Minibinder edits against an Acetobacteraceae single-stranded DNA-binding protein

The target is single-stranded DNA-binding protein from Acetobacteraceae, possibly one domain of it: MAQTLSLAIVIGNLGADPEIRTGQDGHRVAFFRLATDSHRTDTHTGRRVPQTVWHRIVCHNDFLTDLLERRARKGQLVFVRGAYEVRPGTDQGPPEPEIVVSAQDGDVRILTDTGR

Starting binder: SLIIRHKLLREVNRRNIAQLISYIKYKAPGNKRVQRKLAEIIGKLRITNIILSKKIRALERAAQ

A model of the two together, with the target as the first chain:
Amino acid sequence: MAQTLSLAIVIGNLGADPEIRTGQDGHRVAFFRLATDSHRTDTHTGRRVPQTVWHRIVCHNDFLTDLLERRARKGQLVFVRGAYEVRPGTDQGPPEPEIVVSAQDGDVRILTDTGR
Amino acid sequence: SLIIRHKLLREVNRRNIAQLISYIKYKAPGNKRVQRKLAEIIGKLRITNIILSKKIRALERAAQ
Repeated sequence: MAQTLSLAIVIGNLGADPEIRTGQDGHRVAFFRLATDSHRTDTHTGRRVPQTVWHRIVCHNDFLTDLLERRARKGQLVFVRGAYEVRPGTDQGPPEPEIVVSAQDGDVRILTDTGR
Repeated sequence: SLIIRHKLLREVNRRNIAQLISYIKYKAPGNKRVQRKLAEIIGKLRITNIILSKKIRALERAAQ
């Protein structure tokens, strides 16, 4: 099969301050969610229906994780570009999509100042 | 192939640039900080695509 690519961009509002966890190898990882608001067309009625989608973001880049810890706060507008991946489901829940910013690829940018 | 991967990434970058320009125009009018930060991202993507085009040309020549 030819080379493939899975990328996503999201500009959305941060749902809570990012959660920072330390992995087994000592690298720090940031977890957060972004809300995007859009519409979809109801196929039965043809009407546009409001839709909020929550996107799970996992950031493995040490510099960006440190920036997120220092500056990212609930409500800010954030740009993310990263790999679109689906975390496998378990018997406790369905597969969950994530956007992954790796150590080498992707980006996170805080677009607004915090109110604090 | 690496040529195909570079061409795919260049096309995704072109689409992302168009989407960000549209966002600046229609979703962030009057927000100069957001506009400036997104313009920086657009610039980086444009530079990346120049580099990708050079890499594609070099790889195509080497493959002939």

All structures and effects on binding here are computed from a model's assessment of the interface, and none is measured.

1. L45Q leaves computed binding about where it is in the starting design. The binder's L45, on helix 2, only grazes target R81, so there is probably little to lose by replacing it. The mutant's placement is too uncertain to say what the glutamine touches. The starting sequence remains the working design.

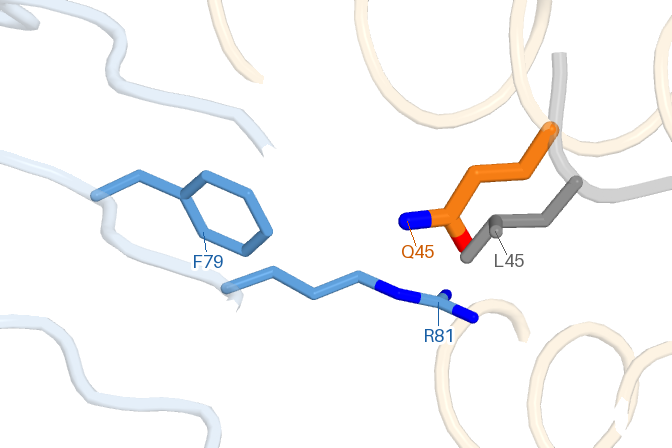
L45Q near target F79 and R81, with the old side chain gray, the new one orange and target residues blue, as in all close-ups. Throughout, dashed lines are the polar contacts of just the one model drawn; the discussion ignores those that don't recur across predictions.

2. I41E is predicted to impair binding and is dropped. The isoleucine, on helix 2, rests against target F79 and R109. A glutamate could in principle pair with the arginine, but the mutant has no reliable modelled position. Losing nonpolar cover for the F79 ring is a plausible cost.

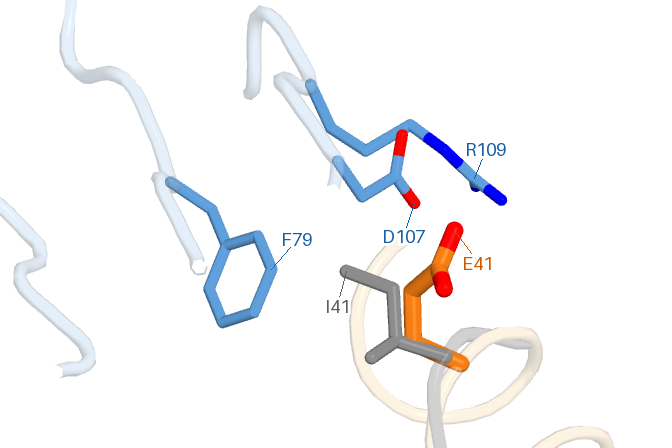
I41E, laid onto the earlier design's pose, with target F79, D107 and R109.

3. With Y23M, computed binding goes down, so the tyrosine stays. It projects from helix 1 and lies against target I11. Methionine is hydrophobic, but its flexible chain may be a poor substitute for a broad, rigid ring. The mutant cannot be placed well enough to check this.

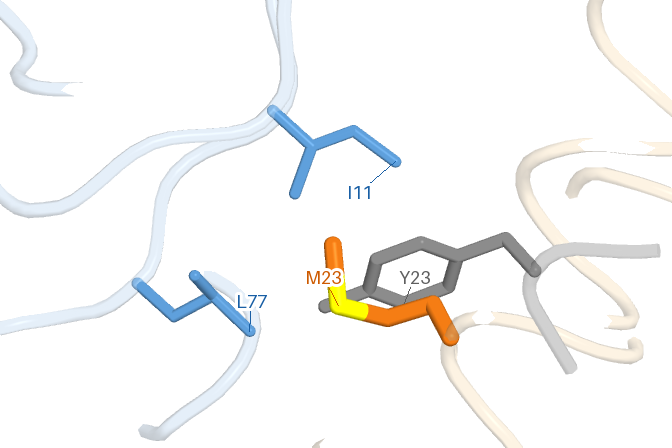
Y23M with target I11 and L77.

4. N16D is predicted to improve binding and enters the working design. The asparagine, on helix 1, sits against target I9 and hydrogen-bonds to target R81. Aspartate keeps the I9 contact and forms a salt bridge with R81. The two side chains are nearly the same shape, so the gain probably comes from the added negative charge.

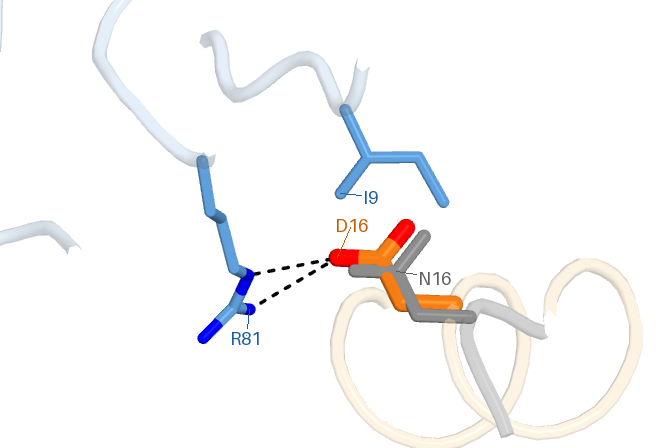
N16D with target I9 and R81.

5. L9W makes no appreciable difference to predicted binding and is not kept. The leucine, on helix 1, just brushes target L5, L7 and R81, whereas tryptophan settles against target L5, L7 and D105. The contacts do not explain why this fuller packing brings no benefit.

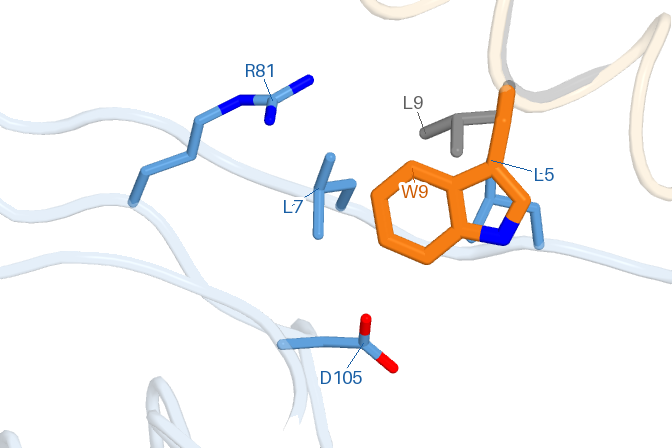
L9W among target L5, L7, R81 and D105.

6. Computed binding goes up sharply with L45Y, which joins N16D in the working design. Where leucine hardly reaches target R81, tyrosine lies against it and hydrogen-bonds to both R81 and target D107. Elsewhere on helix 2, binder V34 gains contact with target L77. Since glutamine brings no gain here, the advantage seems to lie in a ring that both packs and holds a polar group within reach of the charged residues.

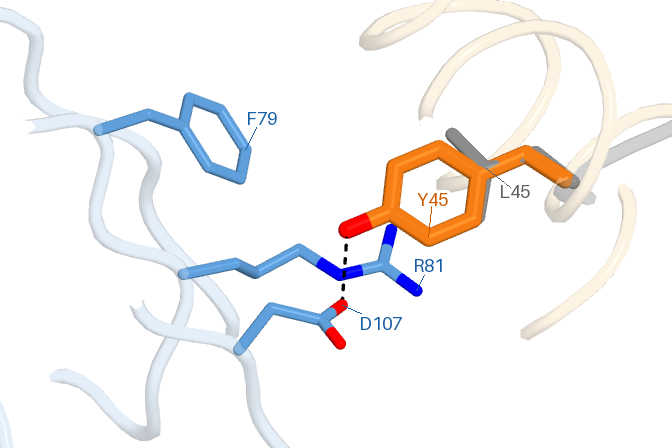
L45Y with target F79, R81 and D107.

7. Y23R is predicted to impair binding severely and is discarded. It puts a charged side chain where the tyrosine meets nonpolar target I11, and the mutant's own contacts cannot be assigned reliably. Taken with Y23M, the result suggests that this site prefers an aromatic ring to a flexible chain, especially a positively charged one.

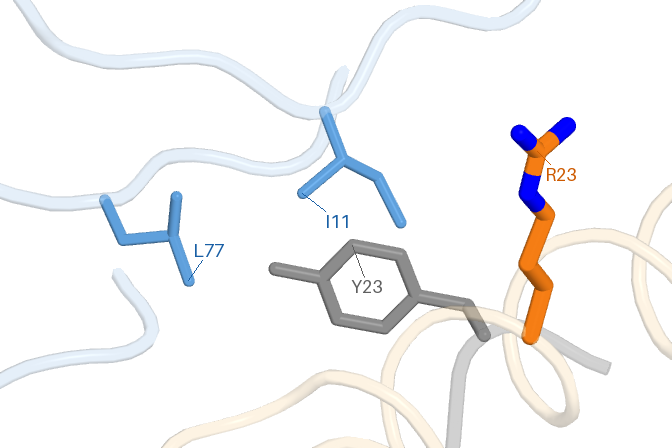
Y23R with target I11 and L77.

8. Y45S sends computed binding far down, and the working design keeps its tyrosine. The model gives no dependable arrangement for this mutant. Serine retains a hydroxyl but is presumably too short to reproduce the hydrogen bonds to target R81 and D107, and it has no ring to lay against R81.

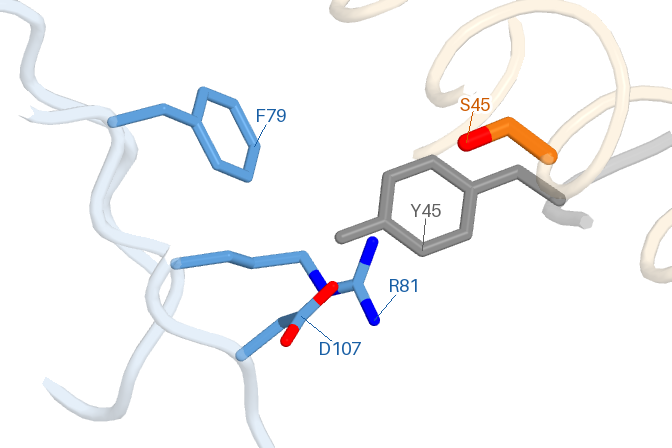
Y45S with target F79, R81 and D107.

9. V12I/L20I leaves predicted binding essentially unchanged, and neither edit is carried forward. Both positions are on helix 1 and keep their partners: residue 12 still meets target L5 and L7, and residue 20 still meets target F79. These nonpolar contacts appear to tolerate conservative swaps, at least in combination.

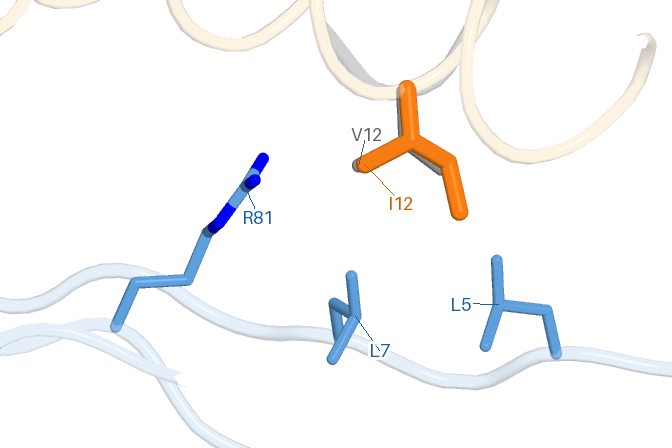
The V12I edit with target L5, L7 and R81.

10. For N13Y, computed binding goes down steeply, so the edit is dropped. The asparagine, on helix 1, hydrogen-bonds to target R81, while the mutant's geometry is uncertain. Binder D16 and Y45 already engage that arginine, and another large ring may crowd the site as well as remove the asparagine's bond.

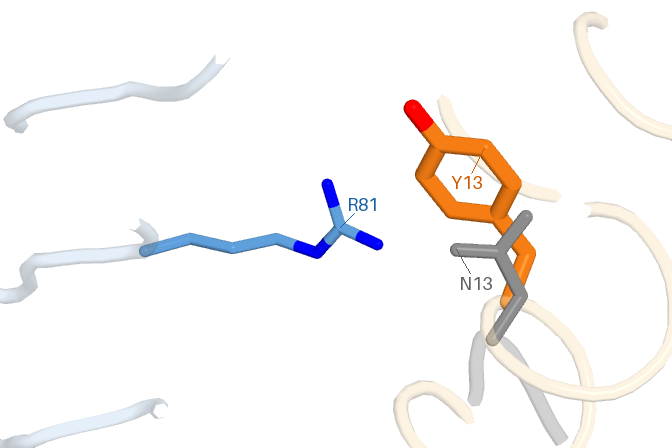
N13Y with target R81.

11. D16W/R33M is predicted to impair binding greatly and is rejected. Tryptophan spreads over target I9, F79 and R81 but gives up the salt bridge to R81. On helix 2, methionine loses the arginine's salt bridge to target D113 and only skims D113 and target L111. Binder L9, V12 and L20 also lose their packing against target L5, L7 and F79, respectively. Lost charge pairing and a displaced helix 1 could both contribute, and the effects of the two edits cannot be separated.

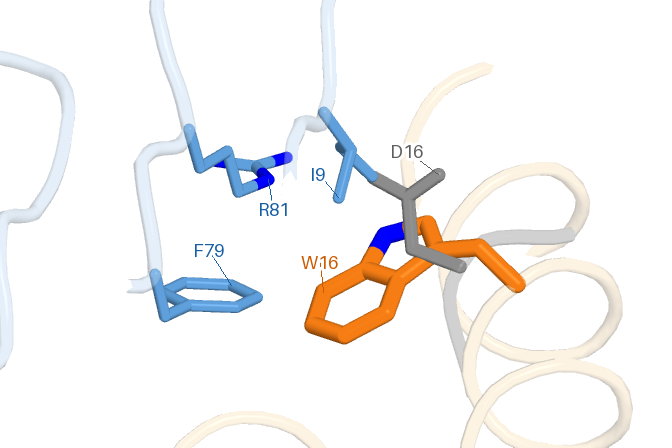
The D16W edit with target I9, F79 and R81.

12. With I4S/V12A, computed binding goes up, and both helix 1 edits pass into the working design. Serine sits against target Q3, which the isoleucine scarcely reaches. Alanine trades the valine's packing against target L5 and L7 for faint contact with them and target R81, and binder L9 no longer rests on target L5. Smaller side chains might let the helix seat more comfortably, but the contacts do not clearly explain the gain, and neither edit can be credited alone.

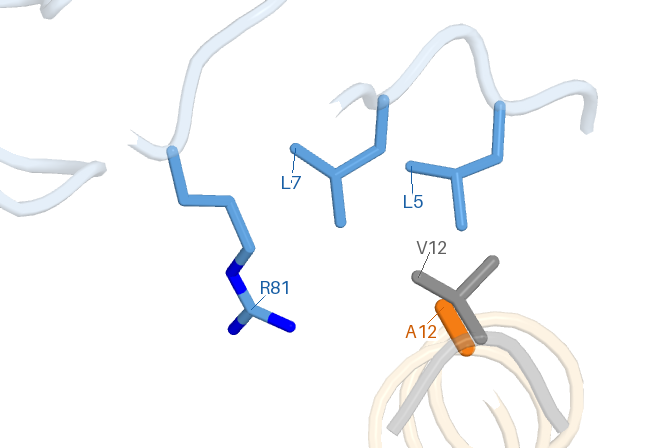
The V12A edit with target L5, L7 and R81.

13. R33E/Y45L brings a large fall in computed binding and is set aside. In the working design, binder R33 now hydrogen-bonds to the backbone of target L111 and leans on target D113; glutamate only grazes L111. Leucine forfeits the tyrosine's hydrogen bonds to target R81 and D107. Binder K37 gains a hydrogen bond to the backbone of target I110, but binder L38 loses target F79, and binder K44 loses its salt bridge to D107. Earlier results at position 45 suggest that removing the tyrosine is costly, while the share of R33E is unknown.

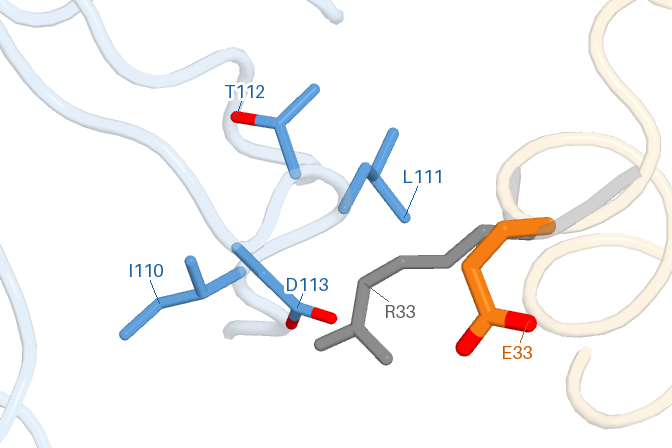
The R33E edit with target I110, L111, T112 and D113.

14. R15E/Q19L, both on helix 1, is predicted to impair binding and is not adopted. The arginine hydrogen-bonds to the backbone of target L7, whereas glutamate finds no lasting partner. Residue 19 stays at the fringe of target I9 either way, and binder L8 loses contact with target Q3. The missing backbone bond is a plausible cause, though neither edit is tested alone.

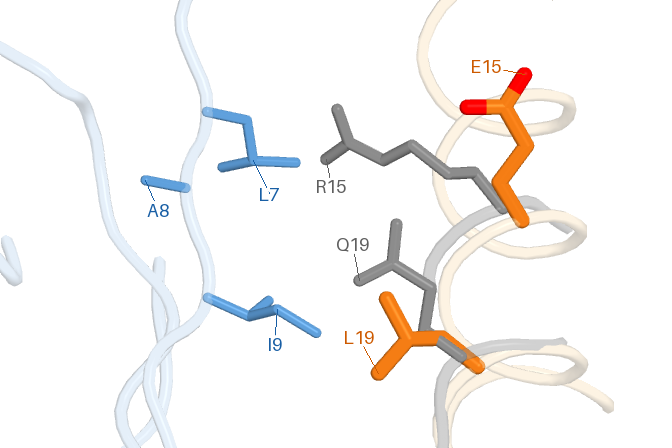
R15E/Q19L with target L7, A8 and I9.

15. Computed binding goes down heavily with D16A, so the aspartate stays. Alanine cannot form the salt bridge to target R81 and makes only slight contact with it and target I9. The losses extend to both helices: binder R15 loses its bond to the target L7 backbone, binder L38 its contact with target F79, and binder Y45 its bond to target D107. The aspartate may therefore help hold the whole binder in register.

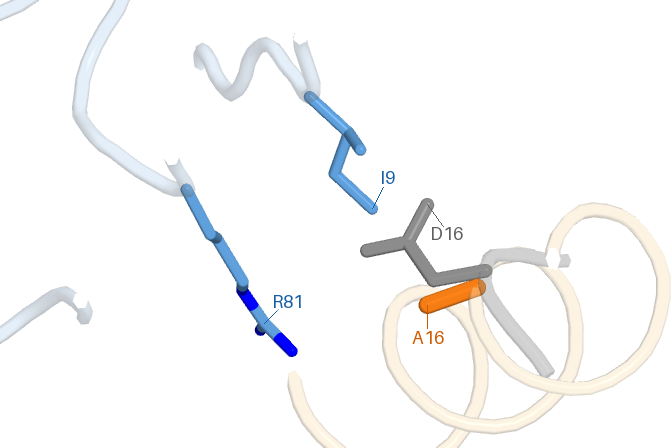
D16A with target I9 and R81.

16. K44F is predicted to impair binding and is left out. The lysine, on helix 2, forms a salt bridge with target D107, although it also lies near the like charge of target R109. Phenylalanine makes no consistent contact with the target, and binder L38 loses target F79 while binder Y45 loses its bond to D107. The salt bridge appears to be worth more than any relief from repulsion.

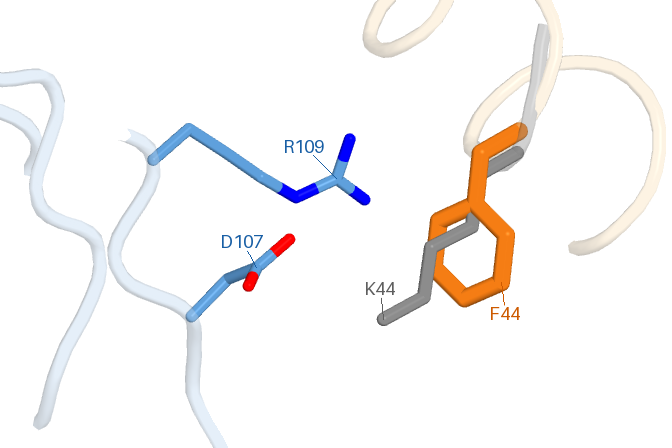
K44F with target D107 and R109.

The best design overall is mutant 12, which carries I4S/V12A/N16D/L45Y. Its predicted binding is far better than that of the starting design, and its interface is modelled with confidence.

Final binder: SLISRHKLLREANRRDIAQLISYIKYKAPGNKRVQRKLAEIIGKYRITNIILSKKIRALERAAQ

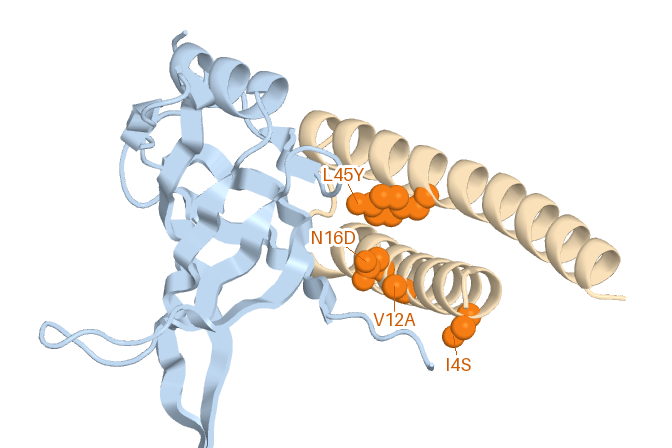
The final complex, with the target pale blue, the binder pale orange and the side chains that differ from the start as orange spheres.

The predictions favor a binder that surrounds target R81 with well-fitted polar partners: an aspartate at binder position 16 for the salt bridge, a compact asparagine at 13 for a hydrogen bond, and a tyrosine at 45 that also reaches target D107. They favor lysine at 44 opposite D107 as well. Arginines at binder positions 15 and 33 bond to the target backbone and seem worth keeping, though that evidence comes only from paired edits.

The target's nonpolar surface appears to want an aromatic ring at binder position 23, against target I11, and a hydrophobic side chain at 41, against target F79. Binder L8, L20, V34 and L38 supply further modelled packing. Small residues at binder positions 4 and 12 are favored as a pair, and extra bulk at 9 or 12 shows no computed benefit. The predictions argue against putting arginine at 23 or glutamate at 41, placing large rings at 13 or 44 and possibly 16, and shortening the side chains at 16 or 45.